Side-chain swaps in a minibinder against a Bacteroidota DNA methylase

The site on this DNA methylase posed a problem of mixed chemistry. Its helices and loops presented leucines and aromatic rings among lysines and acidic residues, so a binder had to cover nonpolar surface while accommodating the charges beside it. The starting design was an 87-residue minibinder with two helices.

Target sequence, possibly one domain of the enzyme: MKEILTQINGIPIHKNFVENLPYNPKLKALLNEKRKAGILSEVIFWKQVRAKSFHHIDFDRQRIIGNYIVDFYVKKLGLIVEIDGWSHDLKKDYDELRQKYLESLGLKIFRVTDFDVKNNLSVVMKDLENFVVENYGC

Starting binder sequence: MSLSSSASRRRYRRLKRRRRIIVELIIMLHKLLQRVIALAAAIPGDDPADKKLDKILAKRIKAIAKIIVKLEAEARRVQDEIRRLEQ

Modelled complex:
């Protein structure tokens, strides 16, 4: 029996906890430095999801998972949201290894571009709705 | 068009080389950070010498993190200038 987290557009969304995620506390130093940087697209997205404002779903910003920091994490779904900057294509090999590791833990990754968050935010949020319904809808 | 002169084209190529170097440095520093963190995790933590070494490594981890974020900011500035030349 699937436990229900919320509804999106009348569709029940089931929980999907991923237990025993690795956590490396030494990355807190990098996390703190990244938070000080205040990247605009991350702030824009955070304002859309903070305080359960996206369909009563609780988002964590800048979560440590293993040896990586992800931009946003939904614990009750095992869902990562990543905002890709301009350098993603220049770091393809590194980003592929990172993605394979995170997916090997049973996590799902929703990717959007920095450009789309800044310029097409309503489309980003609708795409996120569709992704959640597709992967967690009953 | 900013790329119409040979001087502008030379500057554009120089900026692209600088960008590549900064991105490569960021990748290398992330790998170094992972290695230092792995070594710090291997410290038993049982006696004063181990605790002193852990503090030393924590300071180095913080320093590496600061460099990464500063290089990311510089890379954004270089990328912005590249975009201006491409307009």
């Amino acid at each position: 029996m699937k436990e229900i987290l919320t509804q999106i557009n009348g569709i029940p969304i089931h929980k999907n906890f991923v237990e025993n995620l690795p956590y490396n506390p030494k990355l807190k130093a990098l996390l703190n430095e990244k938070r000080k940087a205040g990247i605009l697209s991350e702030v824009i997205f955070w304002k859309q999801v903070r305080a359960k404002s996206f369909h009563h779903i609780d988002f964590d910003r800048q979560r440590i998972i293993g040896n990586y920091i992800v931009d946003f994490y939904v614990k009750k779904l095992g869902l990562i949201v990543e905002i890709d900057g301009w350098s993603h294509d220049l770091k393809k090999d590194y980003d592929e290894l990172r993605q394979k590791y995170l997916e090997s833990l049973g996590l799902k990754i929703f990717r959007v571009t920095d450009f789309d968050v800044k310029n097409n935010l309503s489309v980003v949020m609708k795409d996120l709705e569709n992704f959640v319904v597709e992967n967690y809808g009953c | 068009m900013s790329l119409s002169s040979s001087a502008s084209r030379r500057r554009y190529r120089r900026l692209k080389r600088r960008r590549r170097i900064i991105v490569e440095l960021i990748i290398m520093l992330h790998k170094l950070l992972q290695r230092v963190i792995a070594l710090a995790a291997a410290i038993p933590g049982d006696d004063p010498a181990d605790k002193k070494l852990d503090k030393i490594l924590a300071k180095r981890i913080k320093a590496i993190a600061k460099i990464i974020v500063k290089l990311e900011a510089e890379a954004r500035r270089v990328q912005d200038e590249i975009r201006r030349l491409e307009q």

All structures were modelled, and effects on binding were predicted from those interfaces rather than measured. Each mutant was built from and compared with the baseline, the best design up to that point. Swaps always refer to the binder.

1. Q34N was predicted to leave binding about the same. Gln34, in binder helix 1, had lain against Asn67 in a target loop, hydrogen-bonding to its side chain and backbone. Asparagine, shorter by a methylene group, only grazed that residue. The hydrogen bonds therefore seemed to contribute little, perhaps because water could replace them. The baseline was unchanged.

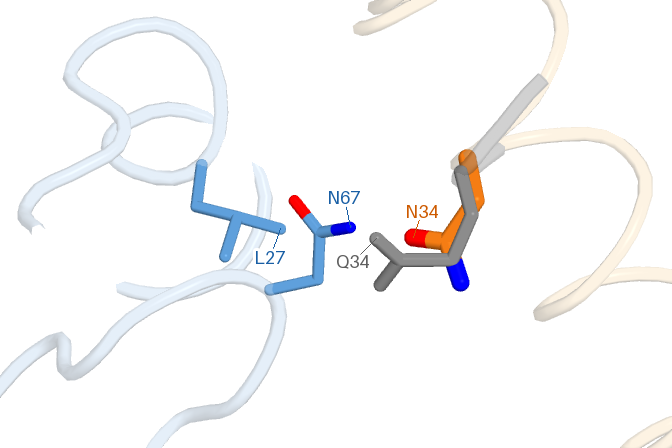
Q34N near target Leu27 and Asn67, with the old side chain in gray, the new one in orange and target residues in blue. The close-ups each come from a single predicted structure, whose polar contacts are dashed; the discussion ignores those that don't recur across predictions.

2. The K62F mutant was predicted to bind more weakly. Lys62, in binder helix 2, had made only glancing contact with target Ala29 and Glu33, and the mutant could not be positioned with confidence. A rigid ring may have suited the surroundings of a glutamate less well than a flexible cation, although such light contacts explained little. Lys62 was retained.

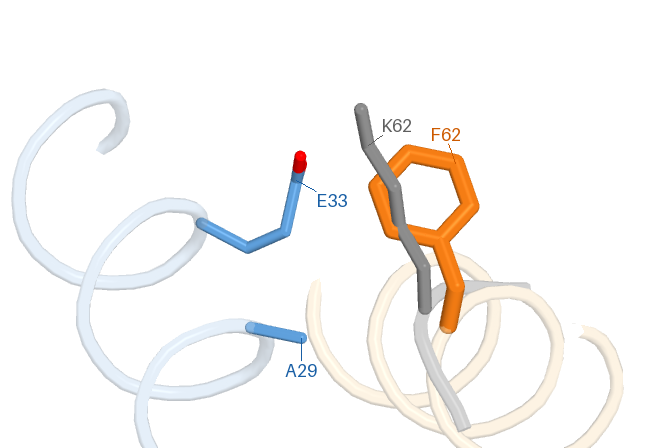
K62F beside target Ala29 and Glu33.

3. The calculation disfavored V23L/A65V/V69F. In the baseline, Val23 of binder helix 1 rested on target Trp86, Leu90 and Lys91, while in helix 2 Ala65 met target Leu30 and Val69 met target Glu33 and Lys34. No reliable arrangement emerged for the mutant. Each swap enlarged a side chain already in contact, so crowding was plausible, but none could be blamed individually. All were discarded.

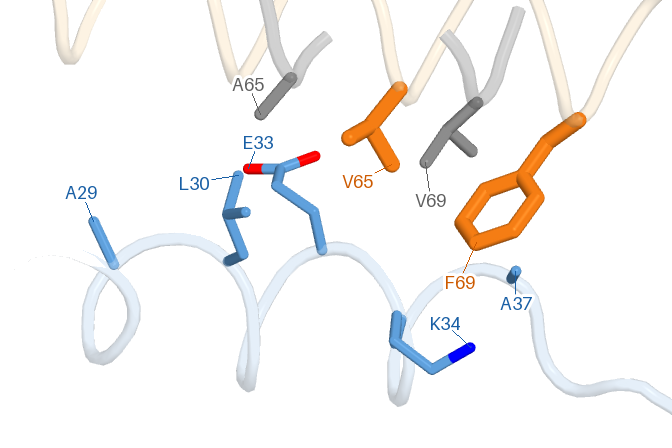
The V69F and A65V swaps near target Leu30, Glu33 and Lys34.

4. A65S was expected to enhance affinity. Serine kept the contact that alanine had made with target Leu30 and added a hydrogen bond to its backbone, probably because a hydroxyl could reach the main chain with little extra bulk. Other contacts shifted as well: binder Glu72 reached target Trp86 and binder Arg76 met target Ile39 and Gly85, while binder Arg19 and Ile61 left target Trp86 and Lys26, respectively. This mutant became the baseline.

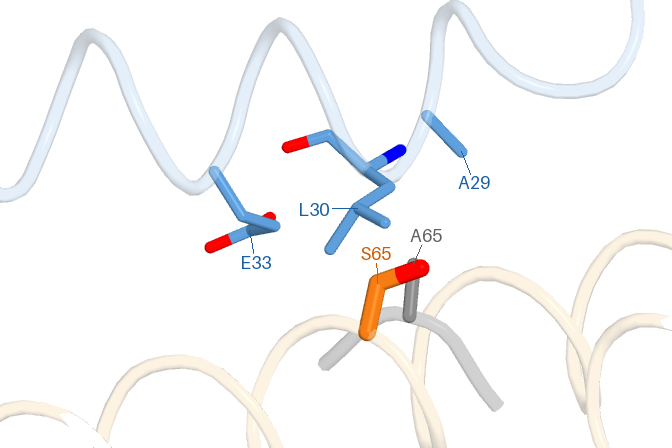
A65S with target Ala29, Leu30 and Glu33.

5. The I68K mutant was predicted to bind much more weakly. Ile68, in binder helix 2, had formed a hydrophobic contact with target Leu30, and with lysine there the complex could not be modelled confidently. The likely cost was placing a charge against a leucine, which offers nothing to compensate for lost hydration. Isoleucine stayed.

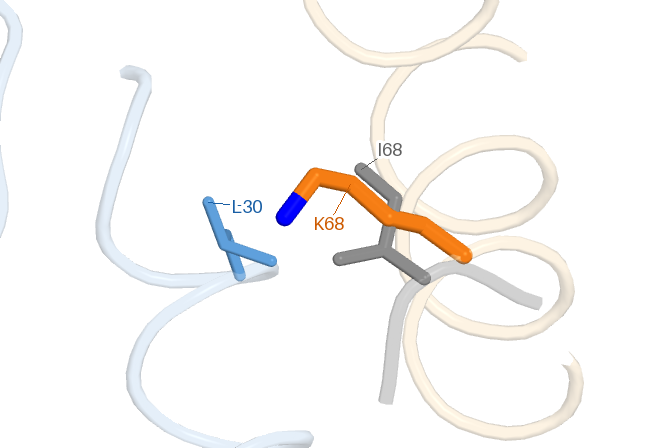
I68K facing target Leu30.

6. A reduction in affinity was expected for E72S. Glu72, in binder helix 2, had formed a salt bridge with target Lys34 and leaned against target Trp86, whereas serine held no lasting contact. Binder Arg76 also left target Ile39 and Gly85, and the return of the earlier contacts of binder Arg19 and Ile61 did not appear to compensate. Serine presumably lacked both the reach and the charge for this position, and the swap was dropped.

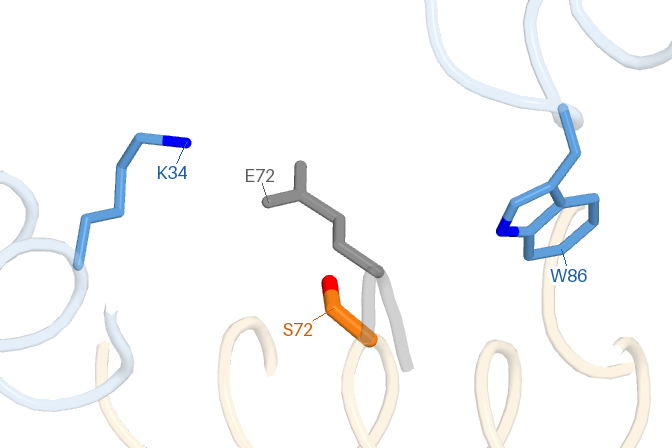
E72S near target Lys34 and Trp86.

7. K66R/V69K/R83I was strongly disfavored by the calculation. All these positions lay in binder helix 2, where Lys66 had touched target Glu33, Val69 target Glu33 and Lys34, and Arg83 target Phe115. The mutant's placement was uncertain. A lysine at binder position 69 could have been repelled by target Lys34, but the swaps were not tested separately, and none was kept.

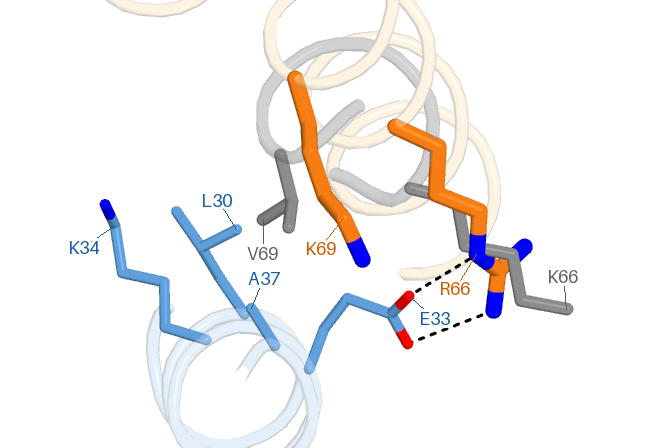
The V69K and K66R swaps near target Glu33, Lys34 and Ala37.

8. For Q34E/A40Y/R76F, the prediction was much weaker binding. Binder Gln34 had hydrogen-bonded to the backbone of target Asn67, binder Ala40 had brushed target Lys26, and binder Arg76 had lain across target Ile39 and Gly85. The model found no dependable position for the mutant. The new negative charge, either bulky ring or the loss of the arginine could have been responsible. The baseline stood.

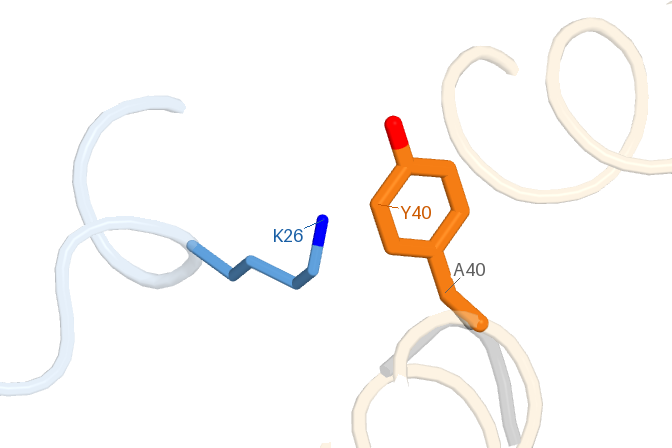
A40Y near target Lys26, with the mutant laid onto the earlier design's pose.

9. The Q34M mutant was predicted to bind more tightly. Methionine remained against target Asn67 but gave up the glutamine's hydrogen bond to its backbone. Together with the neutral result for asparagine, this suggested that binder position 34 did not depend on hydrogen bonding. A long, flexible, nonpolar chain may have covered the loop at a lower cost in desolvation than an amide. Met34 was carried forward.

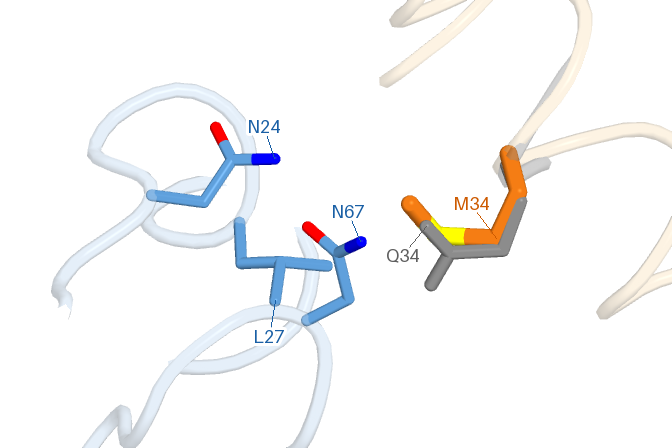
Q34M among target Asn24, Leu27 and Asn67.

10. V69L was expected to reduce affinity sharply. Binder Val69 had fitted against Glu33 and Lys34 on a target helix, and the leucine mutant gave no trustworthy complex. This swap isolated a position previously changed only in combination. Since leucine, phenylalanine and lysine all extend farther than valine, limited room between the helices was a reasonable inference. Valine was retained.

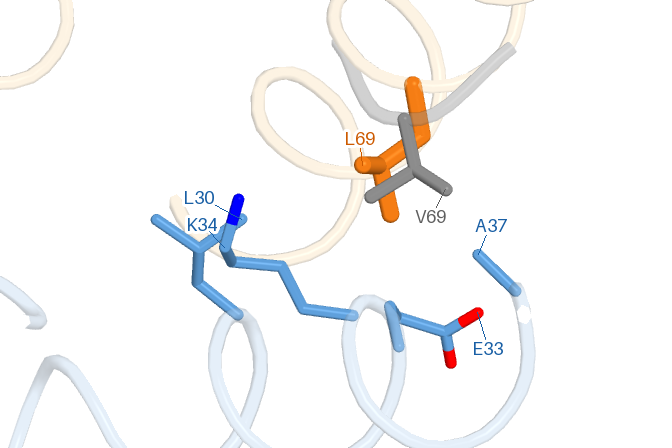
V69L against target Leu30, Glu33, Lys34 and Ala37.

11. The calculation favored A73V. Ala73, in binder helix 2, had made no persistent contact with the target, while valine just reached target Ala37. The added methyl groups may have filled a small gap at the edge of the interface, though so faint a contact did not fully explain the gain. Val73 entered the baseline.

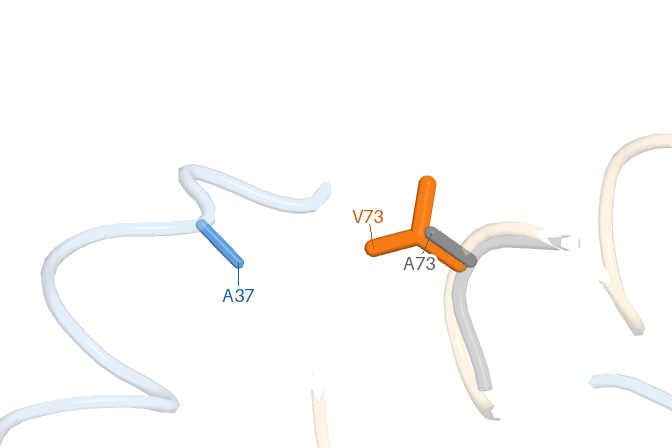
A73V next to target Ala37.

12. With R20K, predicted binding was essentially unchanged. Arg20, in binder helix 1, had rested on target Leu90, and lysine preserved the charge but not the contact. Elsewhere, binder Lys62 came close to the similarly charged target Lys36. Neither difference appeared to matter much, suggesting that the arginine's contact was peripheral. Arg20 remained in place.

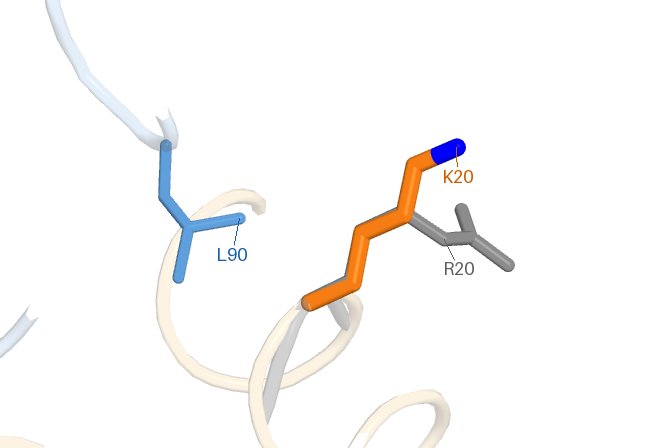
R20K near target Leu90.

13. Much weaker binding was predicted for I37Y. Ile37, in binder helix 1, had nestled against target Lys26 and Leu27. Tyrosine kept those contacts and added a hydrogen bond to the Lys26 backbone, and binder Ile27 reached target Tyr94. However, binder Ser65 lost its hydrogen bond to the backbone of target Leu30. The larger, more polar side chain may have disturbed the fit of the neighboring helix, and it was not adopted.

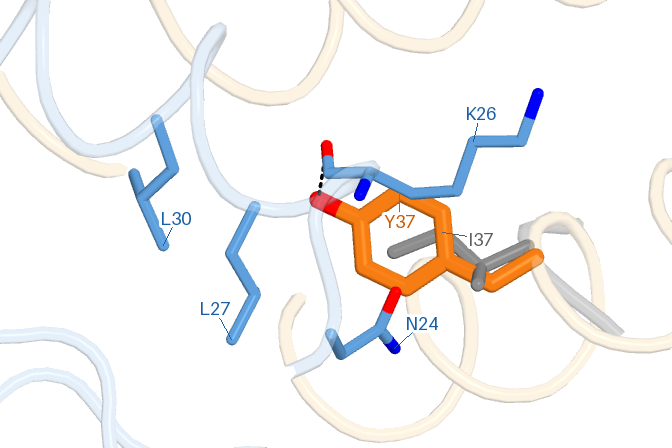
I37Y among target Asn24, Lys26, Leu27 and Leu30.

14. The calculation showed no clear preference for or against I27L. Isoleucine at this position in binder helix 1 had contacted target Lys91, and leucine touched both Lys91 and Tyr94. The isomers have similar volume and hydrophobicity, so either could probably cover the aliphatic part of the lysine. The baseline kept Ile27.

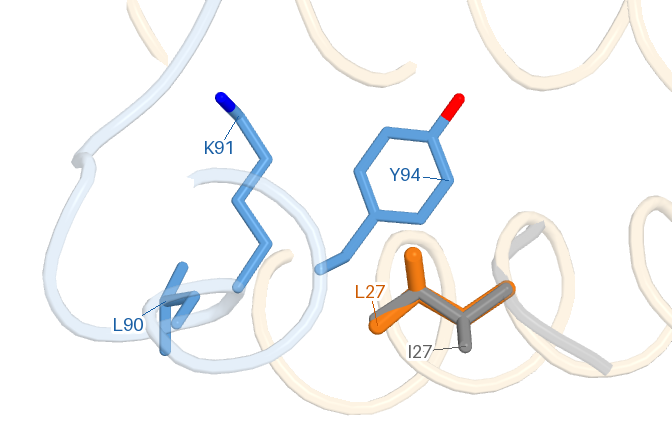
I27L beside target Leu90, Lys91 and Tyr94.

15. The E72I mutant was predicted to bind more weakly. Isoleucine preserved the contact with target Trp86 but could not form the salt bridge to target Lys34. Binder Arg76 gained hydrogen bonds to target Ser41 and the backbone of target Ile83, apparently without making up the loss. Because serine and isoleucine both removed the carboxylate, the charge pair was the likeliest reason that glutamate was preferred. Glu72 was kept.

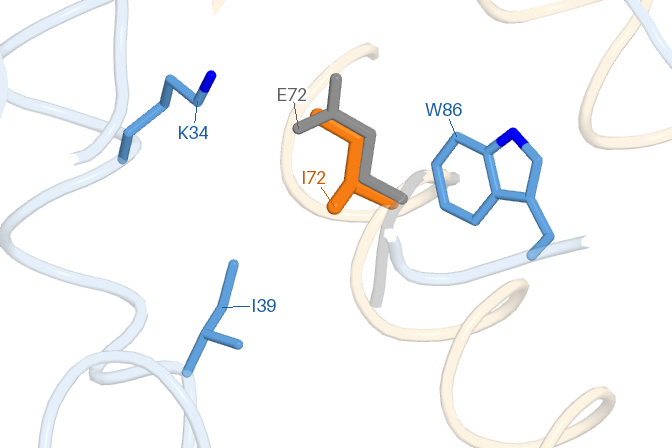
E72I with target Lys34, Ile39 and Trp86.

16. A large loss of affinity was expected from I37Q. Glutamine stayed against target Lys26 and hydrogen-bonded to its backbone, but abandoned the isoleucine's contact with target Leu27. Binder Ser65 additionally touched target Glu33, and binder Arg76 lost a contact with target Trp86. As with tyrosine, a new hydrogen bond came with a poorer prediction, which suggested that this position needed a compact, wholly nonpolar side chain. The swap was rejected.

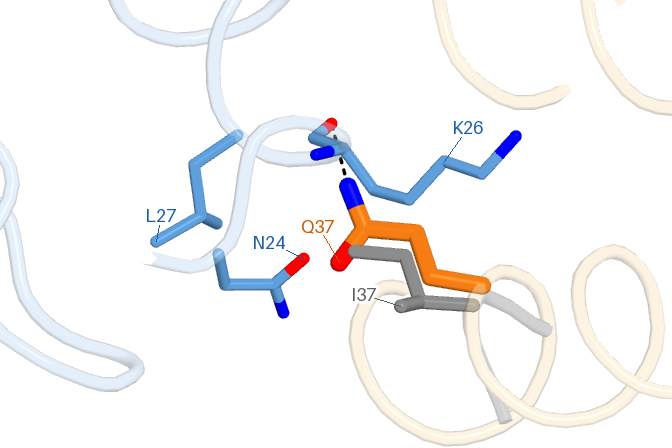
I37Q near target Asn24, Lys26 and Leu27.

17. D80S was expected to have little effect on affinity. Asp80, in binder helix 2, had formed a salt bridge with target Lys118 while sitting close to the negative charge of target Asp114. Serine only skimmed Lys118. Removing an attraction and a repulsion together may have left the balance intact, and the baseline continued with aspartate.

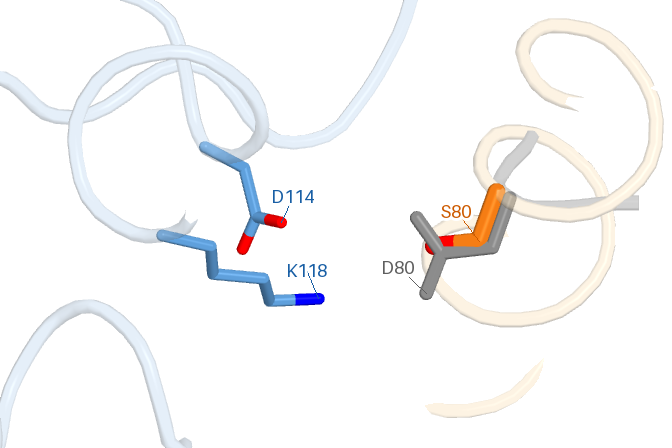
D80S near target Asp114 and Lys118.

18. The M1S/S2R/H30Y mutant was predicted to bind more tightly. Binder positions 1 and 2, in the terminal loop, had no stable target contact before or after. In binder helix 1, His30 had only brushed target Leu30 and Tyr94, whereas tyrosine settled against Leu30 and hydrogen-bonded to target Lys34. Binder Leu33 lost its contact with target Leu30. A ring covering the leucine with a hydroxyl reaching the lysine offered a plausible explanation, but H30Y was not tested alone. All three swaps joined the baseline.

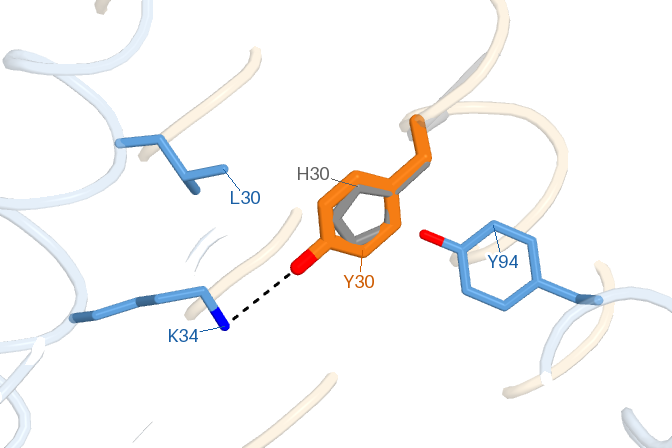
The H30Y swap among target Leu30, Lys34 and Tyr94.

19. Y12F made no appreciable difference to predicted binding. Neither tyrosine nor phenylalanine at this position in binder helix 1 maintained contact with the target, so the hydroxyl presumably had no role at the interface. Tyr12 was left as it was.

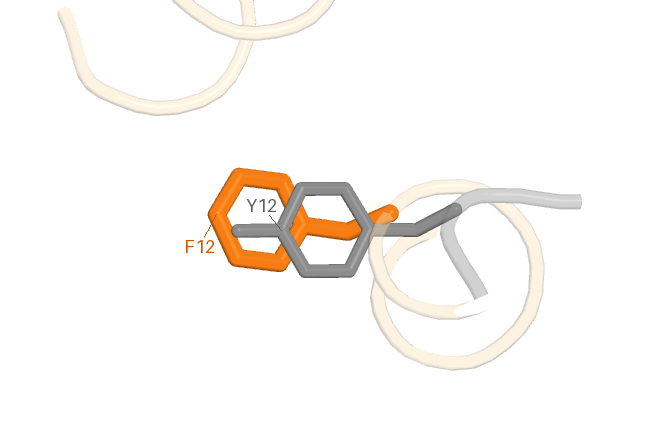
Y12F, with no target residue close enough to be drawn.

The best design overall was mutant 18, which carried M1S/S2R/H30Y/Q34M/A65S/A73V relative to the start. It was predicted to bind much more tightly than the starting design, and its interface was modelled with confidence.

Final binder sequence: SRLSSSASRRRYRRLKRRRRIIVELIIMLYKLLMRVIALAAAIPGDDPADKKLDKILAKRIKAISKIIVKLEVEARRVQDEIRRLEQ

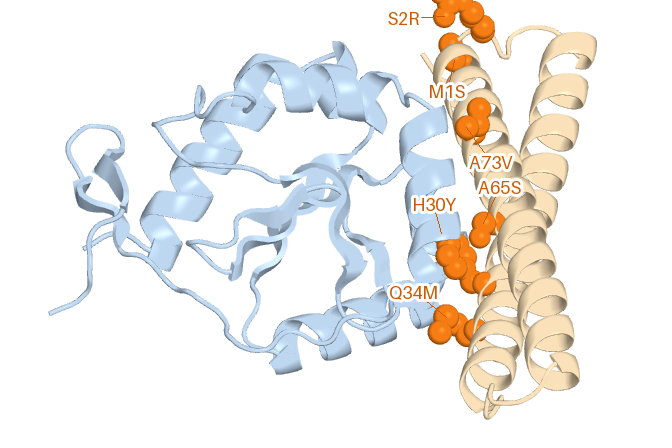
The final complex, with the target in pale blue, the binder in pale orange and side chains that differ from the start as orange spheres.

Taken together, the predictions favored close nonpolar coverage of the target with a few well-placed polar groups. Around target Leu30, they favored a small hydrogen-bonding serine at binder position 65, hydrophobic Ile68 and, with less certain attribution, aromatic Tyr30. Target Lys34 was best served by the carboxylate of binder Glu72, with compact Val69 alongside. Binder Ile37 suited target Lys26 and Leu27, flexible Met34 suited target Asn67, and Val73 was preferred to alanine near target Ala37.

Target Trp86, Leu90 and Lys91 formed a further contact surface, covered mainly by binder Val23, Ile26, Ile27, Ala75 and Gln79. Salt bridges also joined binder Asp54 to target Lys26 and binder Arg76 to target Asp114. Most of these residues were never varied alone, so their requirements remained less certain. Binder positions 12, 20, 27 and 80 tolerated the swaps tried.

The calculations argued against side chains longer than valine at binder position 69, a positive charge at 68, phenylalanine at 62, loss of the acid at 72, and bulky or polar replacements at 37. An added hydrogen bond was favored where it preserved the existing nonpolar fit, as with binder Ser65, and disfavored where it came with the loss of other contacts.